# Reading a minibinder interface on SecB

A glutamate on one of the target's loops is the landmark of this site, with two helices of the starting binder converging on it. The target is the preprotein translocase subunit SecB from Pyramidobacter, and the binder is a 94-residue miniprotein.

Target sequence: MAERRIKKAVSKFPAVDLIGYAVSGVSFKVDLEHLNERAIQIDRNDLLRDTSTQRSDENPSIWQIEMHLGIKRNAQKKYAYHWDLSLLGVLKCNIPEGVLDAAQLQDNILLNGCSLLYTTAREYLRSLTALALKGPILLPTVTFALMPSTKKQHKTKTMDSK

Starting binder: GDDVDGDGVRRPRRDNEAAYSPAEREARRSRFHAVLFALVLNPRLSAGMRRGDVLEVAEAALRALPRDAIMRADPALQADYRRRILARLRELSQ

That glutamate is target E58. Binder helices 1 and 3 lie across the neighboring strands, while the binder's N-terminal loop runs along target residues V142 to M147. Each design is compared with the template, meaning the best design so far. All structures and effects on binding here come from computation, not from experiment.

## V4M

V4M leaves predicted affinity essentially unchanged. The valine, in the binder's N-terminal loop, has no steady partner, and the longer methionine only grazes target M147. The template stays.

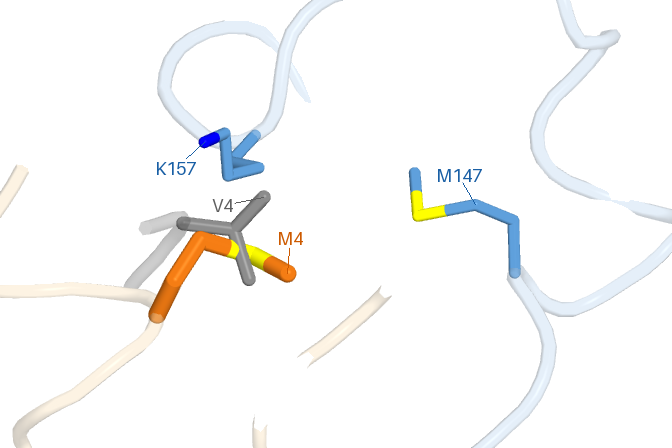
V4M near target M147 and K157, with the old side chain in gray, the new one in orange and target residues in blue. Only one of the repeated predictions is pictured each time, with dashes for its possible hydrogen bonds; a bond that most other predictions lack is treated as absent in the text.

## R63A

With R63A, predicted binding holds about level. The helix 3 arginine packs against target E58 and hydrogen-bonds to its backbone, whereas alanine keeps only the packing. Binder H33 also loses its hydrogen bond to E58. Neither bond seems essential, but the swap offers no gain and is not kept.

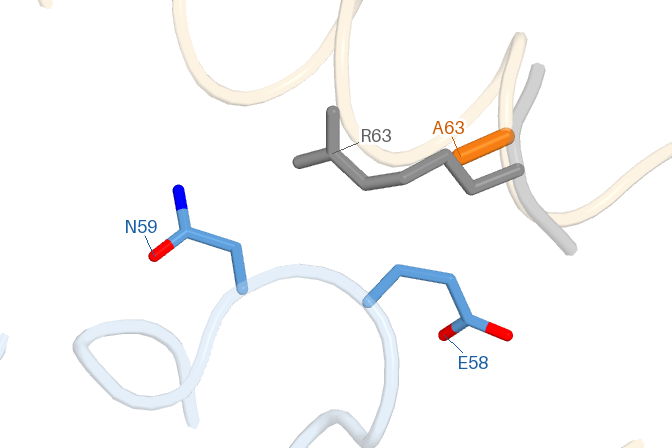
R63A beside target E58 and N59.

## R67H

R67H is predicted to bind about as well as the template. Histidine barely reaches target E58, giving up the salt bridges that this helix 3 arginine makes with D57 and E58, and binder H33 again lets go. Charge pairs on a loop may be worth little because water competes for them. The arginine stays.

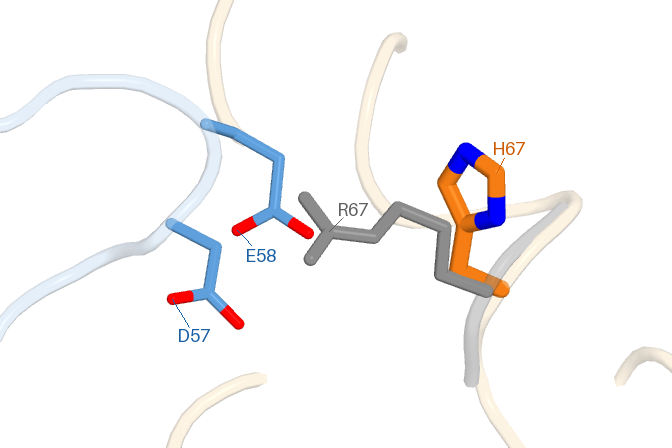
R67H with target D57 and E58.

## L39V and L45M

The pair L39V and L45M is predicted to bind worse. In the template, L39 on helix 1 rests on target G20 and V90, and L45 on helix 2 rests on target A22. Both replacements make only glancing contact, and binder L36 loses V90 too. Such small target residues probably need a partner that reaches down to them, though the blame cannot be divided between the swaps. Both are dropped.

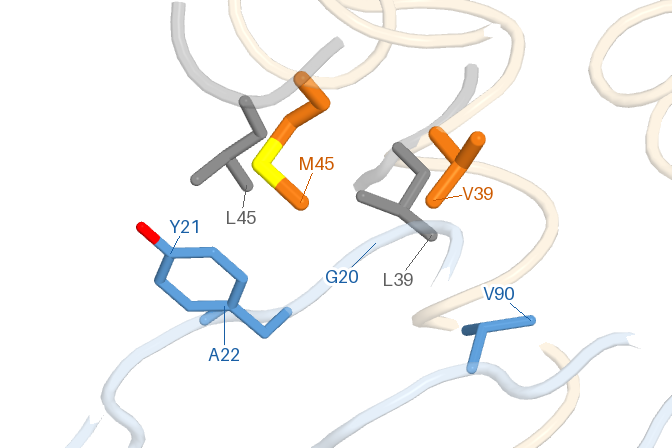
L39V and L45M over target G20, Y21, A22 and V90.

## V9I and R50L

Predicted affinity decreases with V9I and R50L, so neither is kept. In the N-terminal loop, snug packing on target A145 becomes a light touch on T143 and A145. In the loop before helix 3, leucine cannot replace the arginine's salt bridge to target D17 and finds no steady partner. Either loss could be responsible.

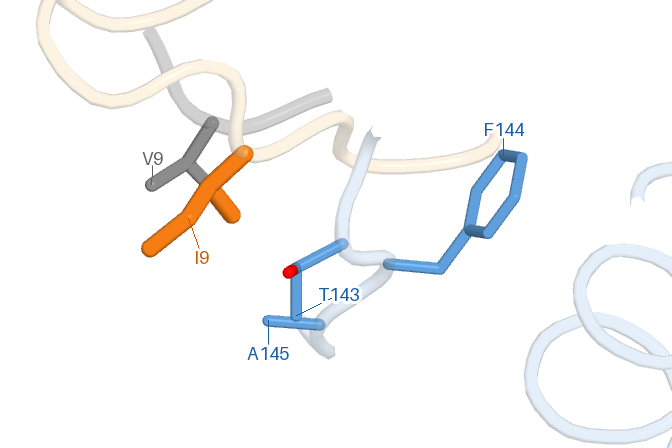
V9I next to target T143, F144 and A145.

## R28A and A64Q

R28A with A64Q is predicted to bind far worse, and the pair is discarded. No reliable pose emerges, so only the old contacts can guide us. R28 on helix 1 hydrogen-bonds to target S52 and the backbone of T53, which alanine's side chain cannot do. A64 on helix 3 sits against target E58, where glutamine might be crowded. Both explanations remain conjecture.

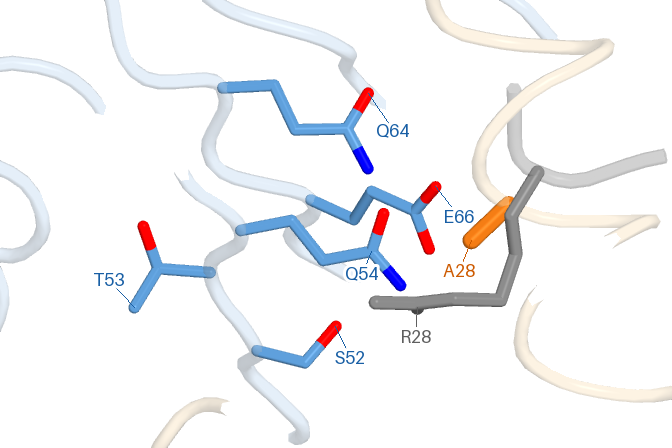
The site of R28A, with target S52, T53, Q54, Q64 and E66.

## R31K and D53F

Together, R31K and D53F come out behind in the prediction. Lysine on helix 1 preserves the salt bridge to target E66, but the backbone hydrogen bond to target Q64 disappears. On helix 3, phenylalanine removes a like-charge encounter with target D17 and packs on D17, I19 and K92. That looks attractive, so the contacts do not readily explain the result, although covering charged groups with a nonpolar ring may carry a cost. The template stands.

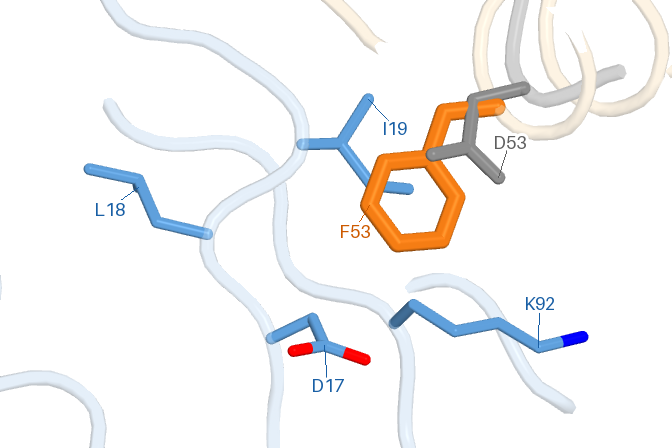
D53F among target D17, L18, I19 and K92.

## F32I

F32I is predicted to diminish binding and is set aside. The helix 1 phenylalanine spreads across target Q54, S56, I62, W63 and Q64. Isoleucine gains a backbone hydrogen bond to Q64 but no longer reaches I62 or W63, and binder L36 slips off target V90. Its branching close to the backbone may suit this helical position poorly.

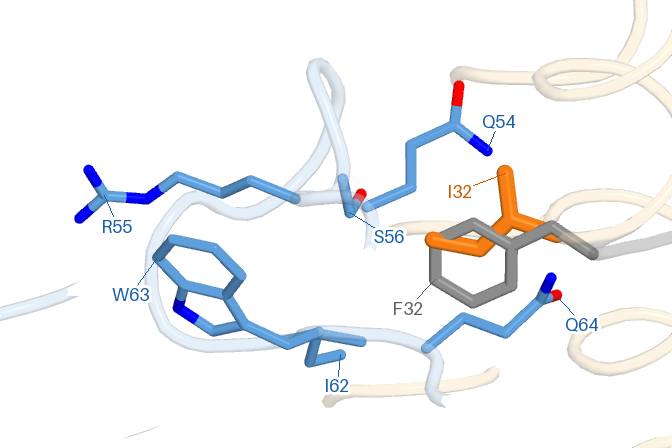
F32I against target Q54, R55, S56, I62, W63 and Q64.

## V35T and E59R

The design carrying V35T and E59R is predicted to bind better. On helix 1, valine's packing against target L88 and V90 gives way to a hydrogen bond from threonine to target Q64. A hydroxyl plausibly suits this border between nonpolar and polar surface. Binder position 59, on helix 3, has no steady contact before or after, though its charge reversal could favor the acidic target loop nearby. Neither swap can be credited alone, and both enter the template.

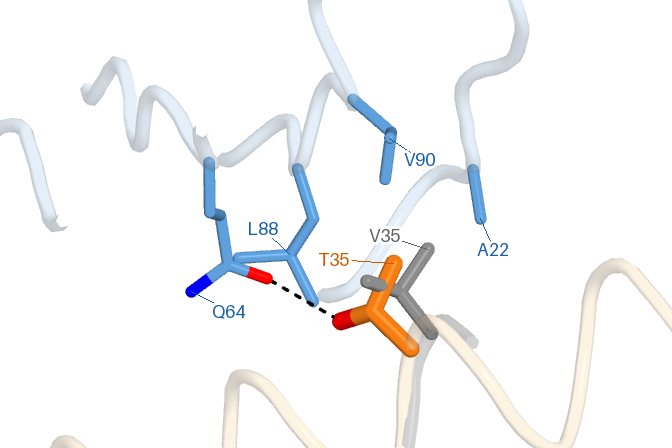
V35T with target A22, Q64, L88 and V90.

## R11M and D15H

R11M and D15H make little difference to predicted binding. Both lie in the N-terminal loop. Methionine keeps target A145 and trades M147 and P148 for L146, while histidine moves the backbone hydrogen bond from target T53 to T51. Binder D2 loses its salt bridge to target R49. The loop seems able to exchange partners at little cost, and the template is unchanged.

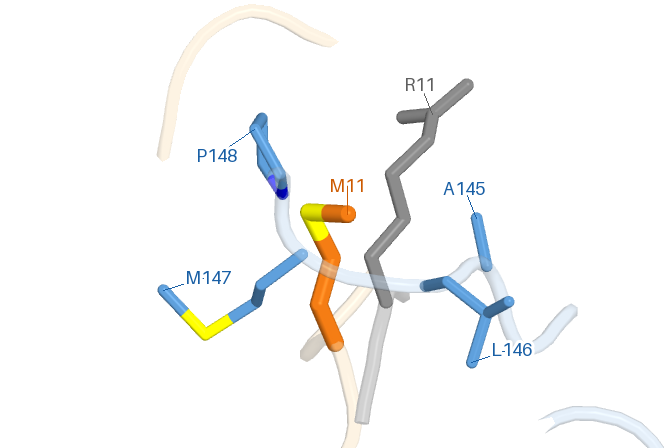
R11M alongside target A145, L146, M147 and P148.

## L45V

Predicted affinity falls with L45V. The shorter side chain on helix 2 leaves target A22 and only brushes Y21. Binder L36, M49 and D53 also lose contacts, with target V90, G20 and K92 respectively. This swap stands alone, so it suggests that leucine's reach helps seat the surrounding interface. Leucine is retained.

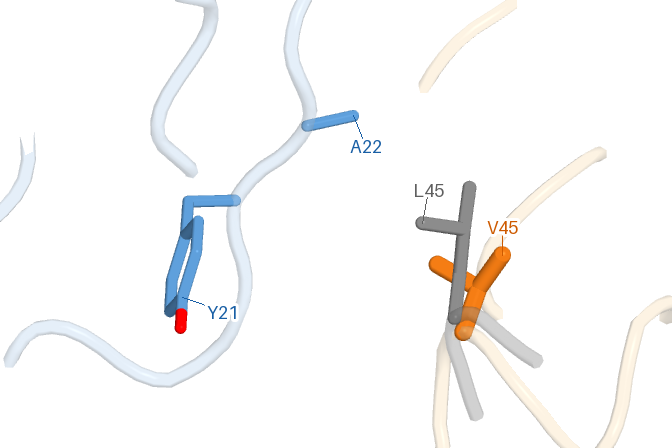
L45V facing target Y21 and A22.

## H33Y and A60Q

The prediction for H33Y with A60Q is roughly a tie. Tyrosine on helix 1 keeps the hydrogen bond to target E58 and adds packing. On helix 3, where alanine hardly meets the target, glutamine bonds to target S56 and packs on N59 and I62. Binder F32 and A64 each shed a contact, which may offset the gains. Neither swap is adopted.

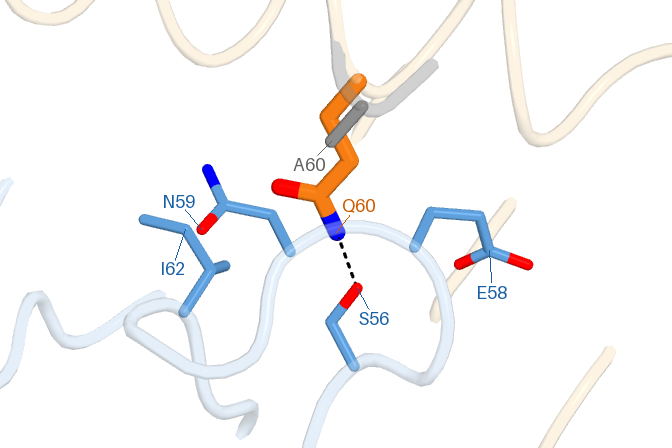
A60Q near target S56, E58, N59 and I62.

## R14H and D53S

Combining R14H and D53S is predicted to weaken binding. The loop arginine packs on target A103 and Q106 and pairs with D107, but histidine barely reaches that helix. Serine on helix 3 keeps target I19 and avoids the repulsion from D17, yet forfeits the salt bridge that aspartate makes to target K92 in this template. Either missing charge pair could matter, and both original residues stay.

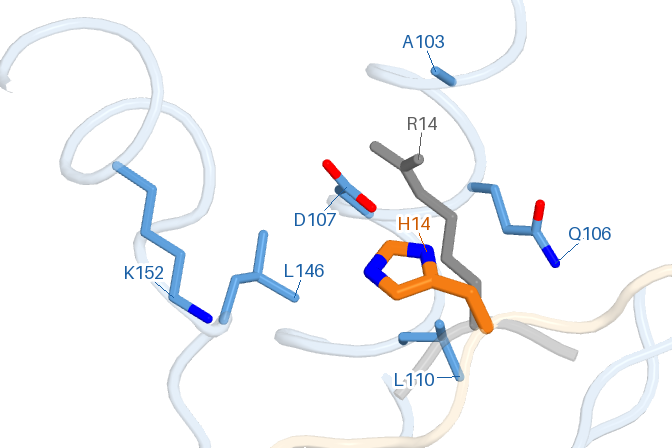
R14H with target A103, Q106, D107, L110, L146 and K152.

## F32L

F32L comes out about even in the prediction. Leucine keeps target Q54, S56 and Q64 while losing R55, I62 and W63. Isoleucine also lacks the I62 and W63 contacts, so their loss alone cannot explain its poorer showing. Side-chain shape seems to matter more here than aromaticity. The template keeps phenylalanine.

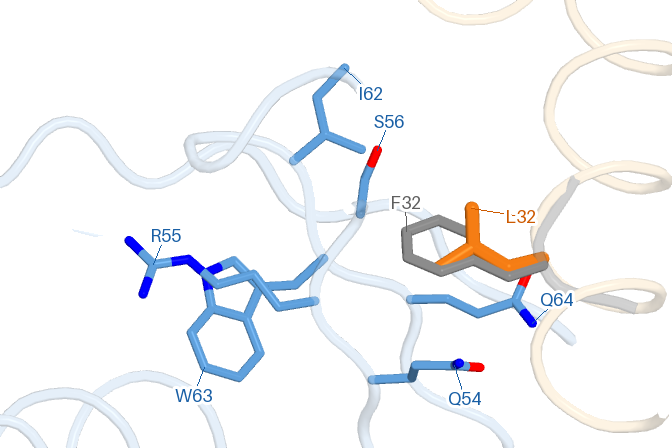
F32L against target Q54, R55, S56, I62, W63 and Q64.

## R10A and R28T

R10A paired with R28T lowers predicted affinity. Alanine in the loop retains the backbone pairing with target T143 and A145 but loses the hydrogen bond to the backbone of target R44. Threonine on helix 1 still packs on target Q54, without the arginine's bonds to S52, T53 and Q54. Both designs lacking R28 thus fall behind, though each includes a second swap. This pair is left out.

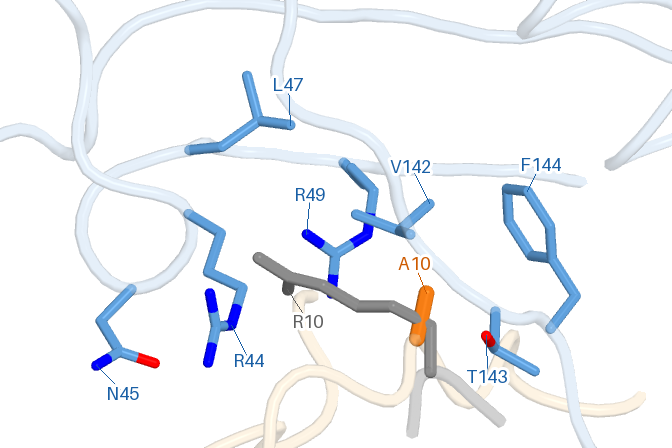
R10A amid target R44, N45, L47, R49, V142, T143 and F144.

## R11I and R31Y

With R11I and R31Y, the binder is predicted to bind worse. The loop appears to shift, placing isoleucine against target L110, L111, C114, F144 and L146, while binder D2 leaves target R49. On helix 1, tyrosine gives up the salt bridge to target E66 and only skims Q64. That loss or the loop's rearrangement may outweigh the new hydrophobic packing. Neither swap carries forward.

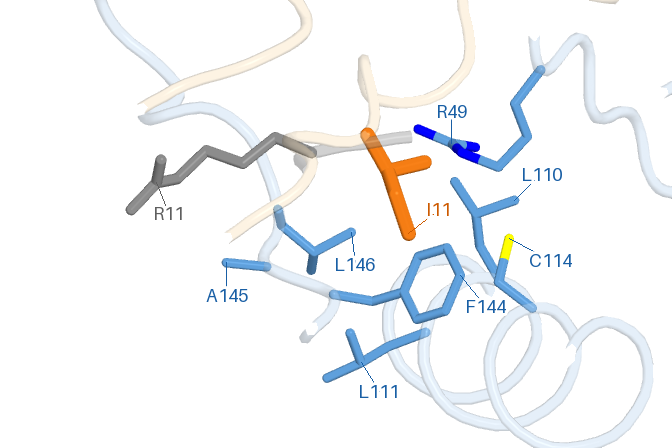
R11I with target R49, L110, L111, C114, F144, A145 and L146.

## R10W

R10W is predicted to boost binding. The loop arginine bonds to the backbone of target R44 but sits near the like charge of target R49. Tryptophan preserves the backbone pairing with target T143 and A145 and packs against R49, T51, M67, L69, Y118 and F144. Filling this largely hydrophobic pocket while removing a repulsion probably outweighs the lost bonds, including binder D2's salt bridge to R49. The swap joins the template.

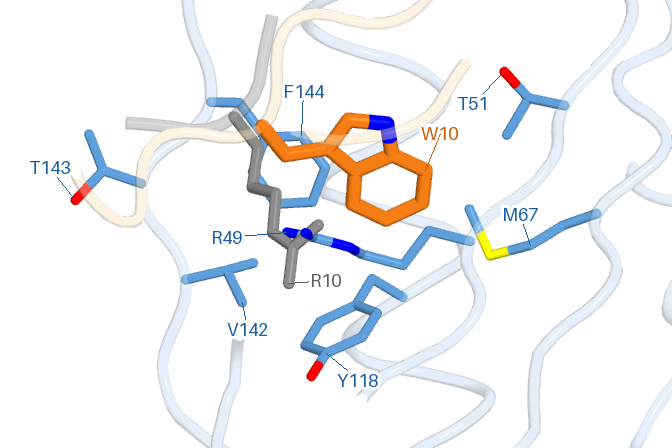
R10W among target R49, T51, M67, Y118, V142, T143 and F144.

## What this target wants

The best design carries R10W, V35T and E59R. It comes out ahead of the starting binder in the prediction, with a confidently modelled interface.

Final binder: GDDVDGDGVWRPRRDNEAAYSPAEREARRSRFHATLFALVLNPRLSAGMRRGDVLEVARAALRALPRDAIMRADPALQADYRRRILARLRELSQ

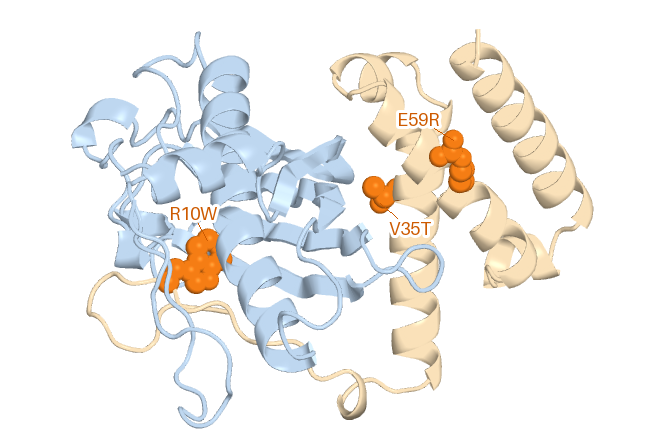
The final complex, with the target in pale blue, the binder in pale orange and side chains that differ from the start as orange spheres.

The predictions favor tryptophan at binder position 10, reaching target M67, L69, Y118 and F144 from a loop whose backbone pairs with T143 and A145. They favor phenylalanine or leucine at 32, against target Q54 and Q64, and leucine at 45, over target A22. These preferences rest on single swaps.

Paired swaps give more tentative support to leucine at binder position 39, threonine at 35 together with arginine at 59, and aspartate at 53 near target K92. They also point to keeping binder R28 for target S52 and T53, R14 for D107, R31 for E66 and R50 for D17.

Avoid isoleucine at binder position 32, shorter side chains over the target's G20 and A22 patch, and giving up polar anchors merely to add packing. Changing the contacts around target E58, prominent as it is, makes little predicted difference at binder positions 33, 60, 63 and 67.